Biochemist: The target is a LAGLIDADG homing endonuclease domain-containing protein from an unclassified Gilsonvirus, possibly just one domain: MESIDSITAWAAGLFEGEGTVGIVNNRVTVTIQMTDKDILDRMQKNFGGYLYECKRQQEHHKMSWKWVISDSSGAIEFLNKIYPLLGERRRARVDEARGAFAGHRNEKMKRRIAEVKQLREDGLTHQAIADKLSLNRTYVSHILRGRYG

The starting design is a 94-residue minibinder: NELKELKMMLFDLLMGLEGVFSKKEKKELKKEIKFYSKKDVEEMMDLIDDYLDSIKMLKEKYGPVTPEAKEKSLSRLMKKIDDFREKKRKERNQ

Predicted starting complex, target first:
């Protein structure tokens, strides 16, 4: 078991002060926007995500940068890493994000099952269904075998 | 409003596909997304989610994903994205 490393502790402090947890339609993102690109380069190198330049409104304003983890699973993975180091307010926001992600995942699973069943009813083989939905054939077979409704 | 935020999230998801879009293509996508309905945004997000879920599943099952496996999955995603964009472009021109 590894203790929390110094980079993760540093990132938790940075995120506590500068980070944002976005939740829209049960999708989760994390962002940090700063003028200090080198700080955000370190975030990208250690935790992934994407870094892009923000367009300034006026020429005399300094350029700013935005670091983003835009996929919900990745955002939750990052938040889980820093969670033990966050203050109460940020932990509550992460709990909210976790709930949103769980709900989204459950809805997606239900939709996937319905898609598989419909394609089977349309006459497609298990392999053809897997190919069409980019799924593992064994997973398709489990869906069709393991439930009837 | 919710649709504007969803469009921003879609754009961020597309930008997270490292090395896929040129600077010019990124600008074109931003303009195209402005005309997407909520359903359009959700459909394209689902395409990207499926790709990301597949990569995560491979990583969890087999360890670090080889460049070849990632390239195969990404190529399938890009074809689906290109087909979707073409469909919306034709609908917009009618």
């Amino acid at each position: 078991m590894e203790s929390i490393d110094s980079i993760t502790a540093w990132a938790a402090g940075l995120f506590e002060g500068e980070g944002t947890v976005g939740i829209v339609n049960n999708r989760v993102t994390v962002t940090i926007q700063m003028t200090d690109k080198d700080i955000l380069d370190r975030m990208q190198k250690n935790f992934g995500g994407y870094l892009y330049e923000c367009k300034r409104q006026q020429e005399h304003h300094k350029m700013s940068w935005k670091w983003v983890i835009s996929d919900s699973s990745g955002a939750i993975e990052f938040l889980n890493k820093i969670y033990p180091l966050l203050g109460e307010r940020r932990r509550a926001r992460v709990d909210e994000a976790r709930g949103a992600f769980a709900g989204h995942r459950n809805e997606k699973m239900k939709r996937r099952i319905a898609e598989v069943k419909q394609l089977r009813e349309d006459g497609l083989t298990h392999q053809a269904i897997a190919d069409k939905l980019s799924l593992n054939r064994t997973y398709v077979s489990h869906i069709l075998r393991g439930r009837y409704g | 409003n919710e649709l504007k935020e969803l469009k921003m999230m879609l754009f961020d998801l597309l930008m997270g596909l490292e090395g896929v879009f040129s600077k010019k293509e990124k600008k074109e996508l931003k303009k195209e997304i402005k005309f997407y309905s909520k359903k359009d945004v959700e459909e394209m997000m689902d395409l990207i989610d499926d790709y990301l879920d597949s990569i995560k599943m491979l990583k969890e099952k087999y360890g670090p994903v080889t460049p070849e496996a990632k390239e195969k999955s990404l190529s399938r995603l890009m074809k689906k994205i290109d087909d979707f964009r073409e469909k919306k472009r034709k609908e917009r021109n009618q």

Where do they meet?

Structural biologist: Binder helix 1 lies across the target's strands, by Val24, Thr29, Tyr50, Tyr52 and Val68. Binder helix 3 presents acidic side chains to target Arg27 and to the helical residues Lys108, Arg111 and Arg112. All structures and binding effects here are predictions and may be mistaken.

Biochemist: Each trial mutates the best design so far. What do Asp12Leu and Leu13Tyr do in helix 1?

Structural biologist: The pair ranks about the same and is dropped. Leu12 trades hydrogen bonds to target Tyr52 and Ser70 for nonpolar contact with Tyr52, while Tyr13 keeps leucine's partners, target Ser70 and Asp71. Binder Leu6 loses touch with target Asn25.

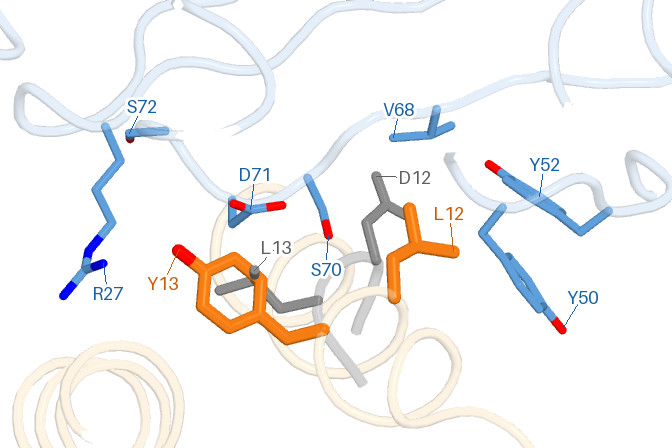
Asp12Leu and Leu13Tyr near target Tyr52, Val68, Ser70 and Asp71, with old side chains gray, new ones orange and target residues blue. The close-ups each come from a single predicted structure, whose polar contacts are dashed; the text follows the consensus of the predictions, so the two can differ.

Biochemist: And Met45Asp, in helix 3?

Structural biologist: It ranks far worse, with no reliable placement on the target. Methionine rests against target Arg27. Although aspartate complements that charge, it probably sacrifices useful packing and crowds an already acidic helix.

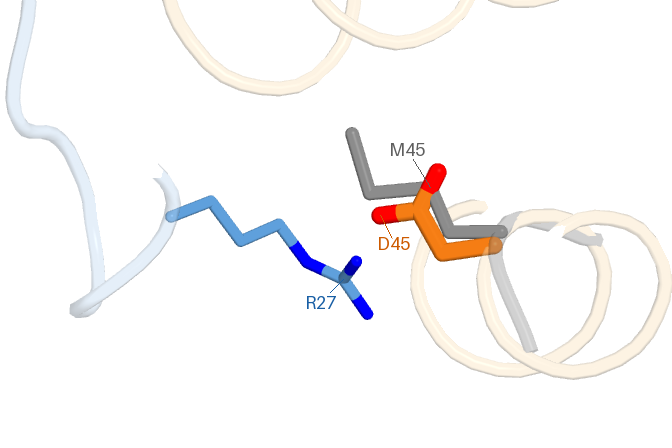
Met45Asp laid onto the earlier pose, beside target Arg27.

Biochemist: What about Lys56Leu, further along that helix?

Structural biologist: That is expected to be a weaker binder. Lysine hydrogen-bonds to target Ser73 and pairs with Glu77; leucine can do neither and only grazes target Arg105. A new backbone hydrogen bond between binder Leu13 and target Ser70 apparently doesn't compensate.

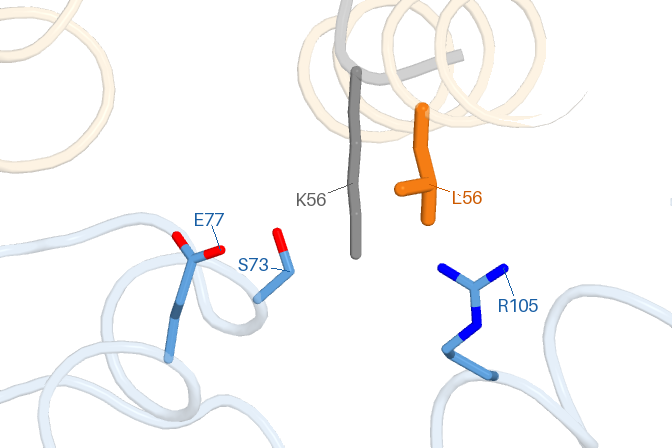
Lys56Leu with target Ser73, Glu77 and Arg105.

Biochemist: How does Asp12Gln fare together with Ser73His, in binder helix 4?

Structural biologist: The pair ranks better and becomes the best design so far. Gln12 keeps the hydrogen bond to target Tyr52 and the contact with Val68, but loses the backbone bond to Ser70. Binder position 73 has no lasting target contact either way. The contacts don't explain the gain, and neither mutation can be credited alone.

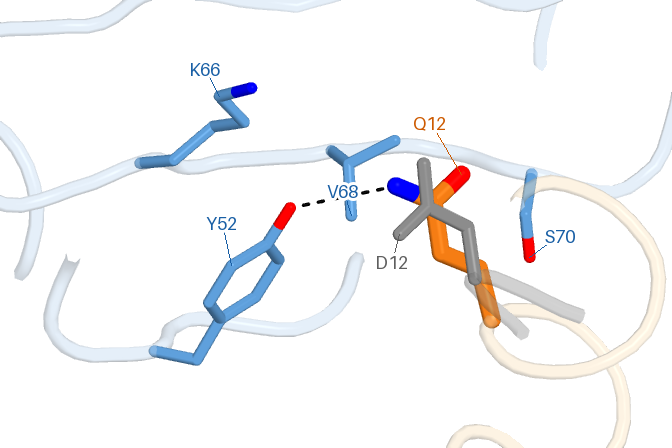
Asp12Gln with target Tyr52, Lys66, Val68 and Ser70.

Biochemist: And Arg76Tyr, also in helix 4?

Structural biologist: It is inferior by the score. Arginine only brushes target Asp131, whereas tyrosine hydrogen-bonds to it and leans on Ser134. Added contacts are no guarantee of improvement, and these leave the decline unexplained.

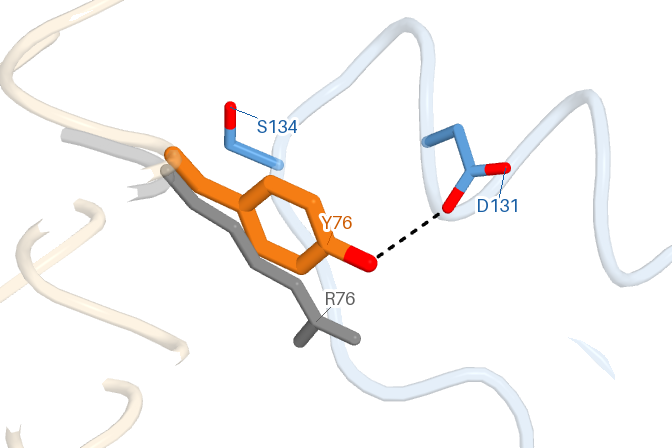
Arg76Tyr with target Asp131 and Ser134.

Biochemist: What happens with Glu42Tyr and Asp50Glu in helix 3?

Structural biologist: Predicted binding is much weaker, and the pose becomes uncertain. Glu42 had hydrogen-bonded to target Asn25, and Asp50 had bridged Lys108 and Arg112. Either the bulky ring or the longer acid could be responsible.

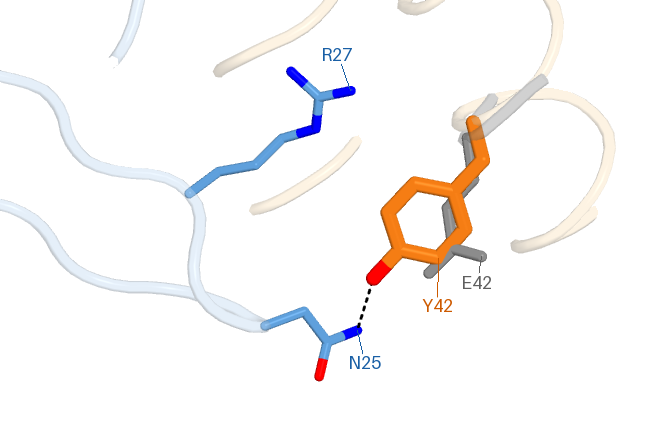
Glu42Tyr with target Asn25 and Arg27.

Biochemist: And Leu13Phe?

Structural biologist: It ranks worse, despite a new salt bridge from binder Glu42 to target Arg27. Leucine touches both Ser70 and Asp71 in a target loop, phenylalanine only Asp71. This ring may fit less well, though tyrosine kept both contacts alongside Asp12Leu.

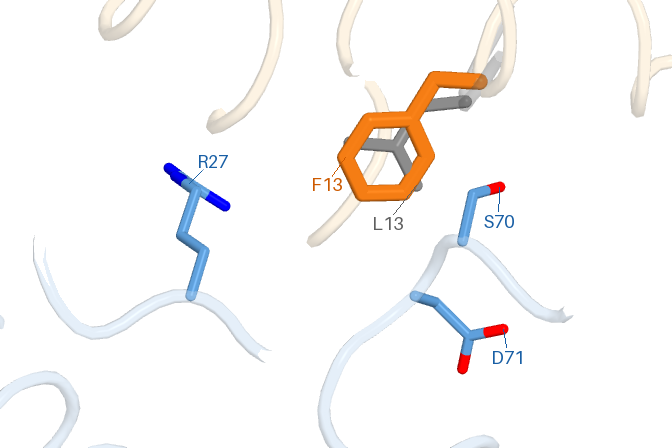
Leu13Phe with target Arg27, Ser70 and Asp71.

Biochemist: What about Met9Lys in helix 1 with Asp46Glu in helix 3?

Structural biologist: Together they are inferior by the score. Lys9 still touches target Val24 and Thr29, adding a hydrogen bond to the latter, but loses Arg27. Glu46 keeps its salt bridge to target Arg111 and likewise loses Arg27. Loosening the hold on that arginine may outweigh binder Met57's new contacts with target Asn136 and Tyr139.

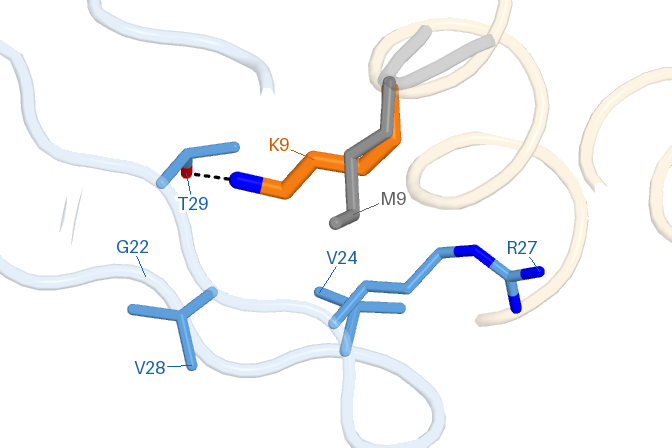
Met9Lys with target Val24, Arg27 and Thr29.

Biochemist: And Glu42His with Lys80Ile, in helices 3 and 4?

Structural biologist: This variant ranks far worse and cannot be placed with confidence. Glu42 had bonded to target Asn25, and Lys80 to Ser134 and the Lys132 backbone. Isoleucine's side chain cannot hydrogen-bond, but the two mutations' effects can't be separated.

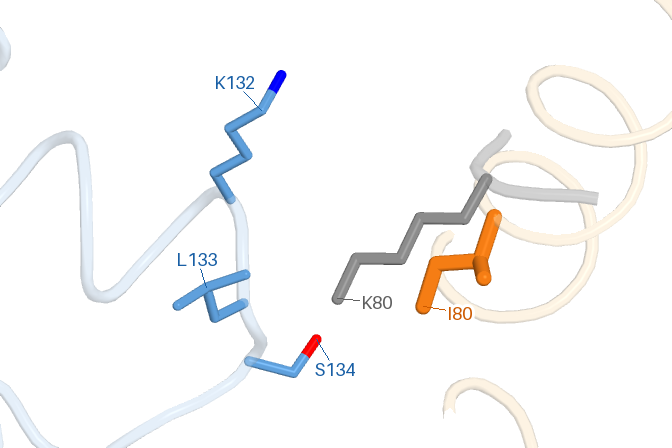
Lys80Ile laid onto the earlier pose, with target Lys132, Leu133 and Ser134.

Biochemist: What does Met15Glu do in helix 1?

Structural biologist: The ranking is essentially unchanged, so methionine stays. Glutamate keeps the contact with target Tyr50 and adds a hydrogen bond to it, while binder Glu42 gains a backbone bond with target Arg27. Binder Asp53 and Lys80 lose their links to target Lys108 and Ser134, perhaps cancelling those gains.

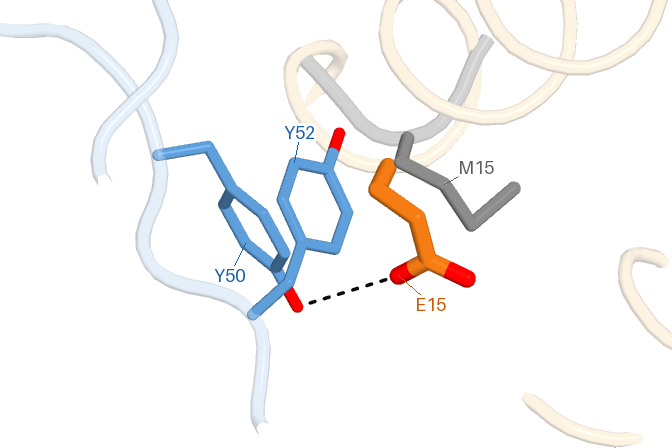
Met15Glu with target Tyr50 and Tyr52.

Biochemist: And Gln12Glu?

Structural biologist: It is expected to be a stronger binder and is carried forward. Glutamate retains the interactions with target Tyr52 and Val68, lies more closely against Tyr52, and adds a hydrogen bond to Ser70 and a salt bridge to Lys66. It probably combines the charge glutamine lacks with the reach aspartate lacks.

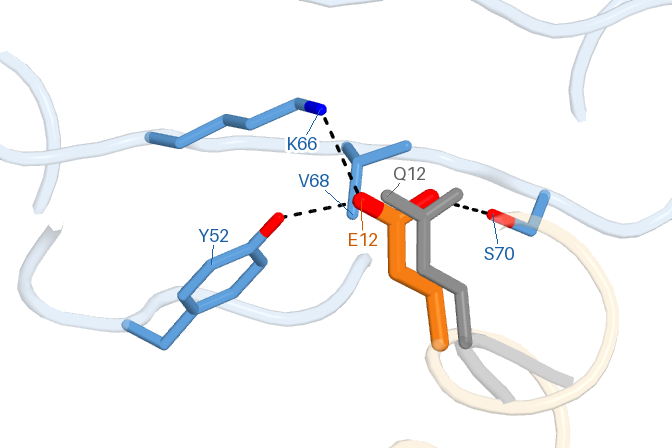
Gln12Glu with target Tyr52, Lys66, Val68 and Ser70.

Biochemist: How about Asp46Trp?

Structural biologist: By the score it is far inferior, and no dependable pose emerges. Aspartate forms a salt bridge with target Arg27. A large neutral ring removes that pairing and may be hard to fit among the surrounding basic side chains.

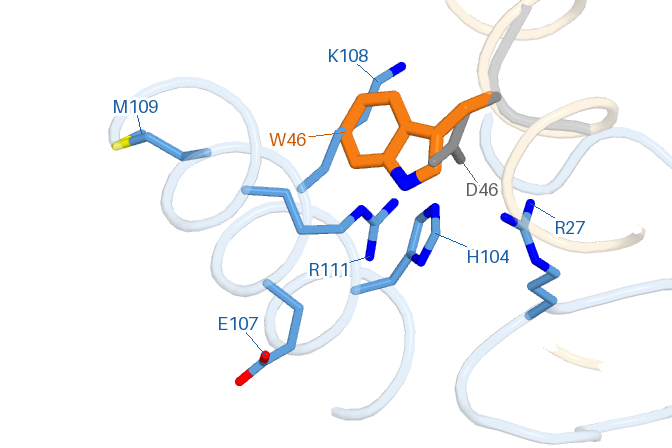
Asp46Trp laid onto the earlier pose, with target Arg27, His104, Lys108 and Arg111.

Biochemist: And Val20Ala, in a binder loop, with Lys80Arg?

Structural biologist: They rank about level and aren't kept. Position 20 makes no consistent target contact before or after. Lys80 only skims target Ser134 here, and the arginine sits near the similarly charged target Arg112, offering no obvious benefit.

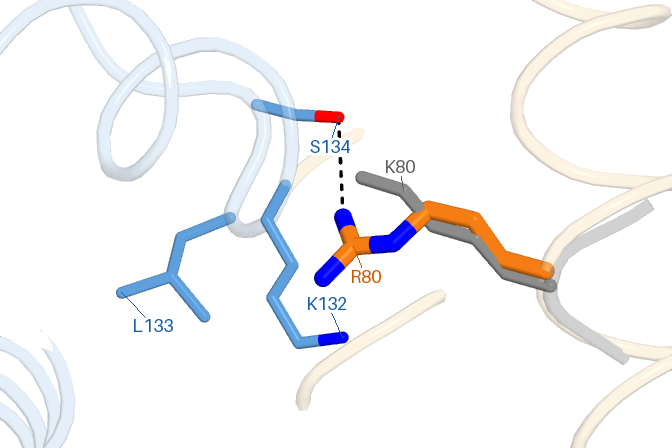
Lys80Arg with target Lys132, Leu133 and Ser134.

Biochemist: What about Leu6Trp with Met9Glu in helix 1?

Structural biologist: Expect a much weaker binder, with no convincing docked position. Leu6 had covered target Val24 and Asn25, and Met9 had covered Val24, Arg27 and Thr29. Extra bulk, a charge against the valine, or both could disrupt this patch.

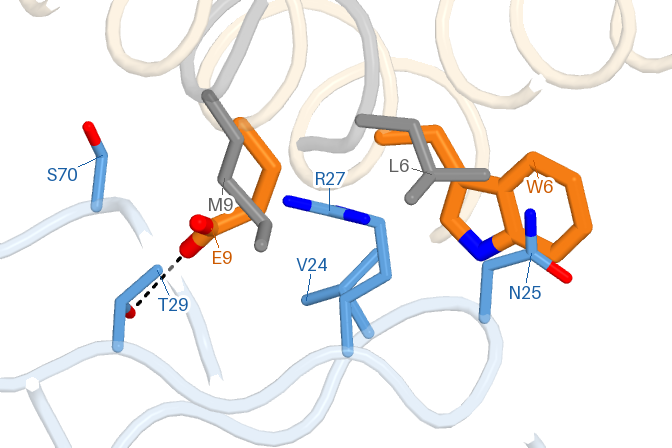
Leu6Trp and Met9Glu with target Val24, Asn25, Arg27 and Thr29.

Biochemist: And Met9Tyr with Lys56Val?

Structural biologist: These rank far worse, leaving the binding mode unresolved. Tyrosine may not fit where flexible methionine did, and valine cannot supply lysine's hydrogen bond to target Ser73. Either could contribute.

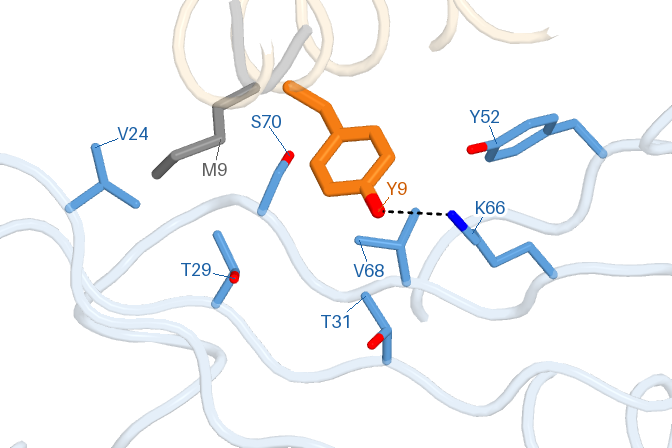
Met9Tyr with target Val24, Thr29, Tyr52 and Val68.

Biochemist: What does Leu13Met do?

Structural biologist: It is superior by the score and becomes the best design so far. Methionine touches the same target residues, Ser70 and Asp71, while binder Lys56 loses its hydrogen bond to target Ser73. An unbranched chain might settle better against the loop, but the contacts don't establish why.

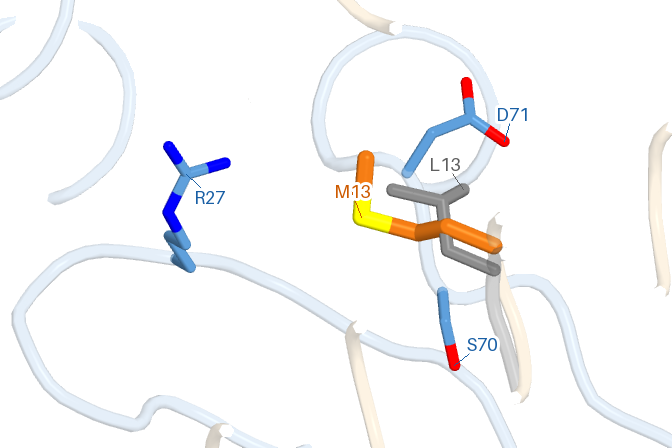
Leu13Met with target Arg27, Ser70 and Asp71.

Biochemist: And Glu2Asp, at the start of helix 1?

Structural biologist: It ranks much the same, so glutamate remains. A glancing approach to target Val24 and Asn25 becomes firmer contact with Val24 alone, suggesting this edge position tolerates either acid.

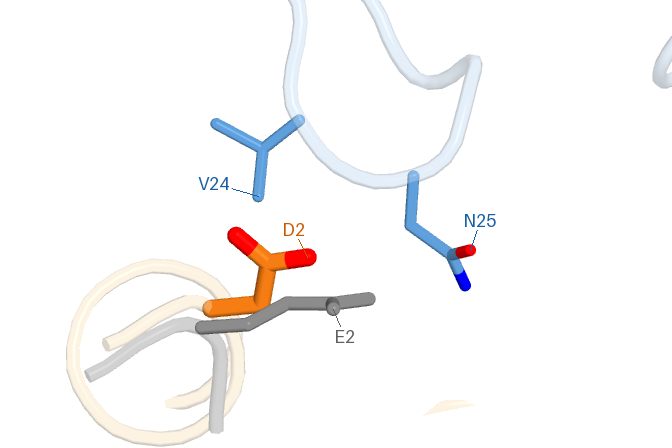
Glu2Asp with target Val24 and Asn25.

Biochemist: What about Glu12Trp with Lys80Tyr?

Structural biologist: The combination is far inferior by the score, and its placement is unreliable. Tryptophan cannot reproduce glutamate's polar network with target Tyr52, Lys66 and Ser70, while Lys80 had hydrogen-bonded to target Ser134. Neither mutation can be blamed alone.

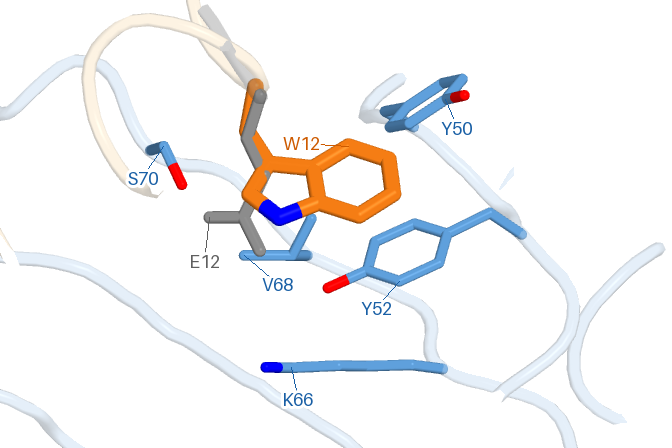
Glu12Trp laid onto the earlier pose, with target Tyr52, Lys66, Val68 and Ser70.

Biochemist: Which design is best overall?

Structural biologist: The one carrying Asp12Glu, Leu13Met and Ser73His. It ranks far better than the start and has a confidently predicted interface: NELKELKMMLFEMLMGLEGVFSKKEKKELKKEIKFYSKKDVEEMMDLIDDYLDSIKMLKEKYGPVTPEAKEKHLSRLMKKIDDFREKKRKERNQ

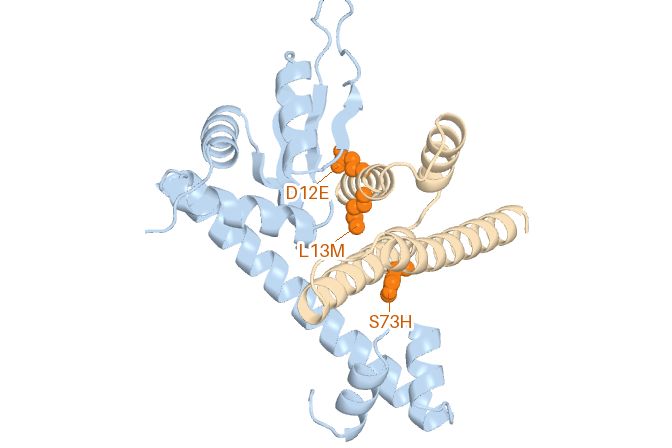
The final complex, with the target pale blue, the binder pale orange and side chains differing from the start as orange spheres.

Biochemist: So what does this target want from a binder?

Structural biologist: In helix 1, the predictions favor glutamate at 12, reaching target Tyr52, Lys66 and Ser70, and methionine at 13, against Ser70 and Asp71. They support keeping nonpolar Leu6 and Met9 over target Val24, although those were only changed in pairs. Positions 2 and 15 tolerate the acids tried.

In helix 3, they favor Met45 against target Arg27, surrounded by acids. In the final model, binder Asp46 and Asp49 pair with that arginine, and Asp46 also with target Arg111. Binder Asp50 bridges target Lys108 and Arg112, Asp53 meets target Arg105, and Glu42 bonds to target Asn25. In helix 4, Lys80 reaches target Ser134, while His73's contribution remains unknown.

The predictions argue against aspartate at binder position 45, tryptophan at 46, phenylalanine at 13, leucine at 56 and tyrosine at 76. Large rings at 6, 9, 12, 42 and 80 also warrant caution, though that evidence comes only from paired mutations.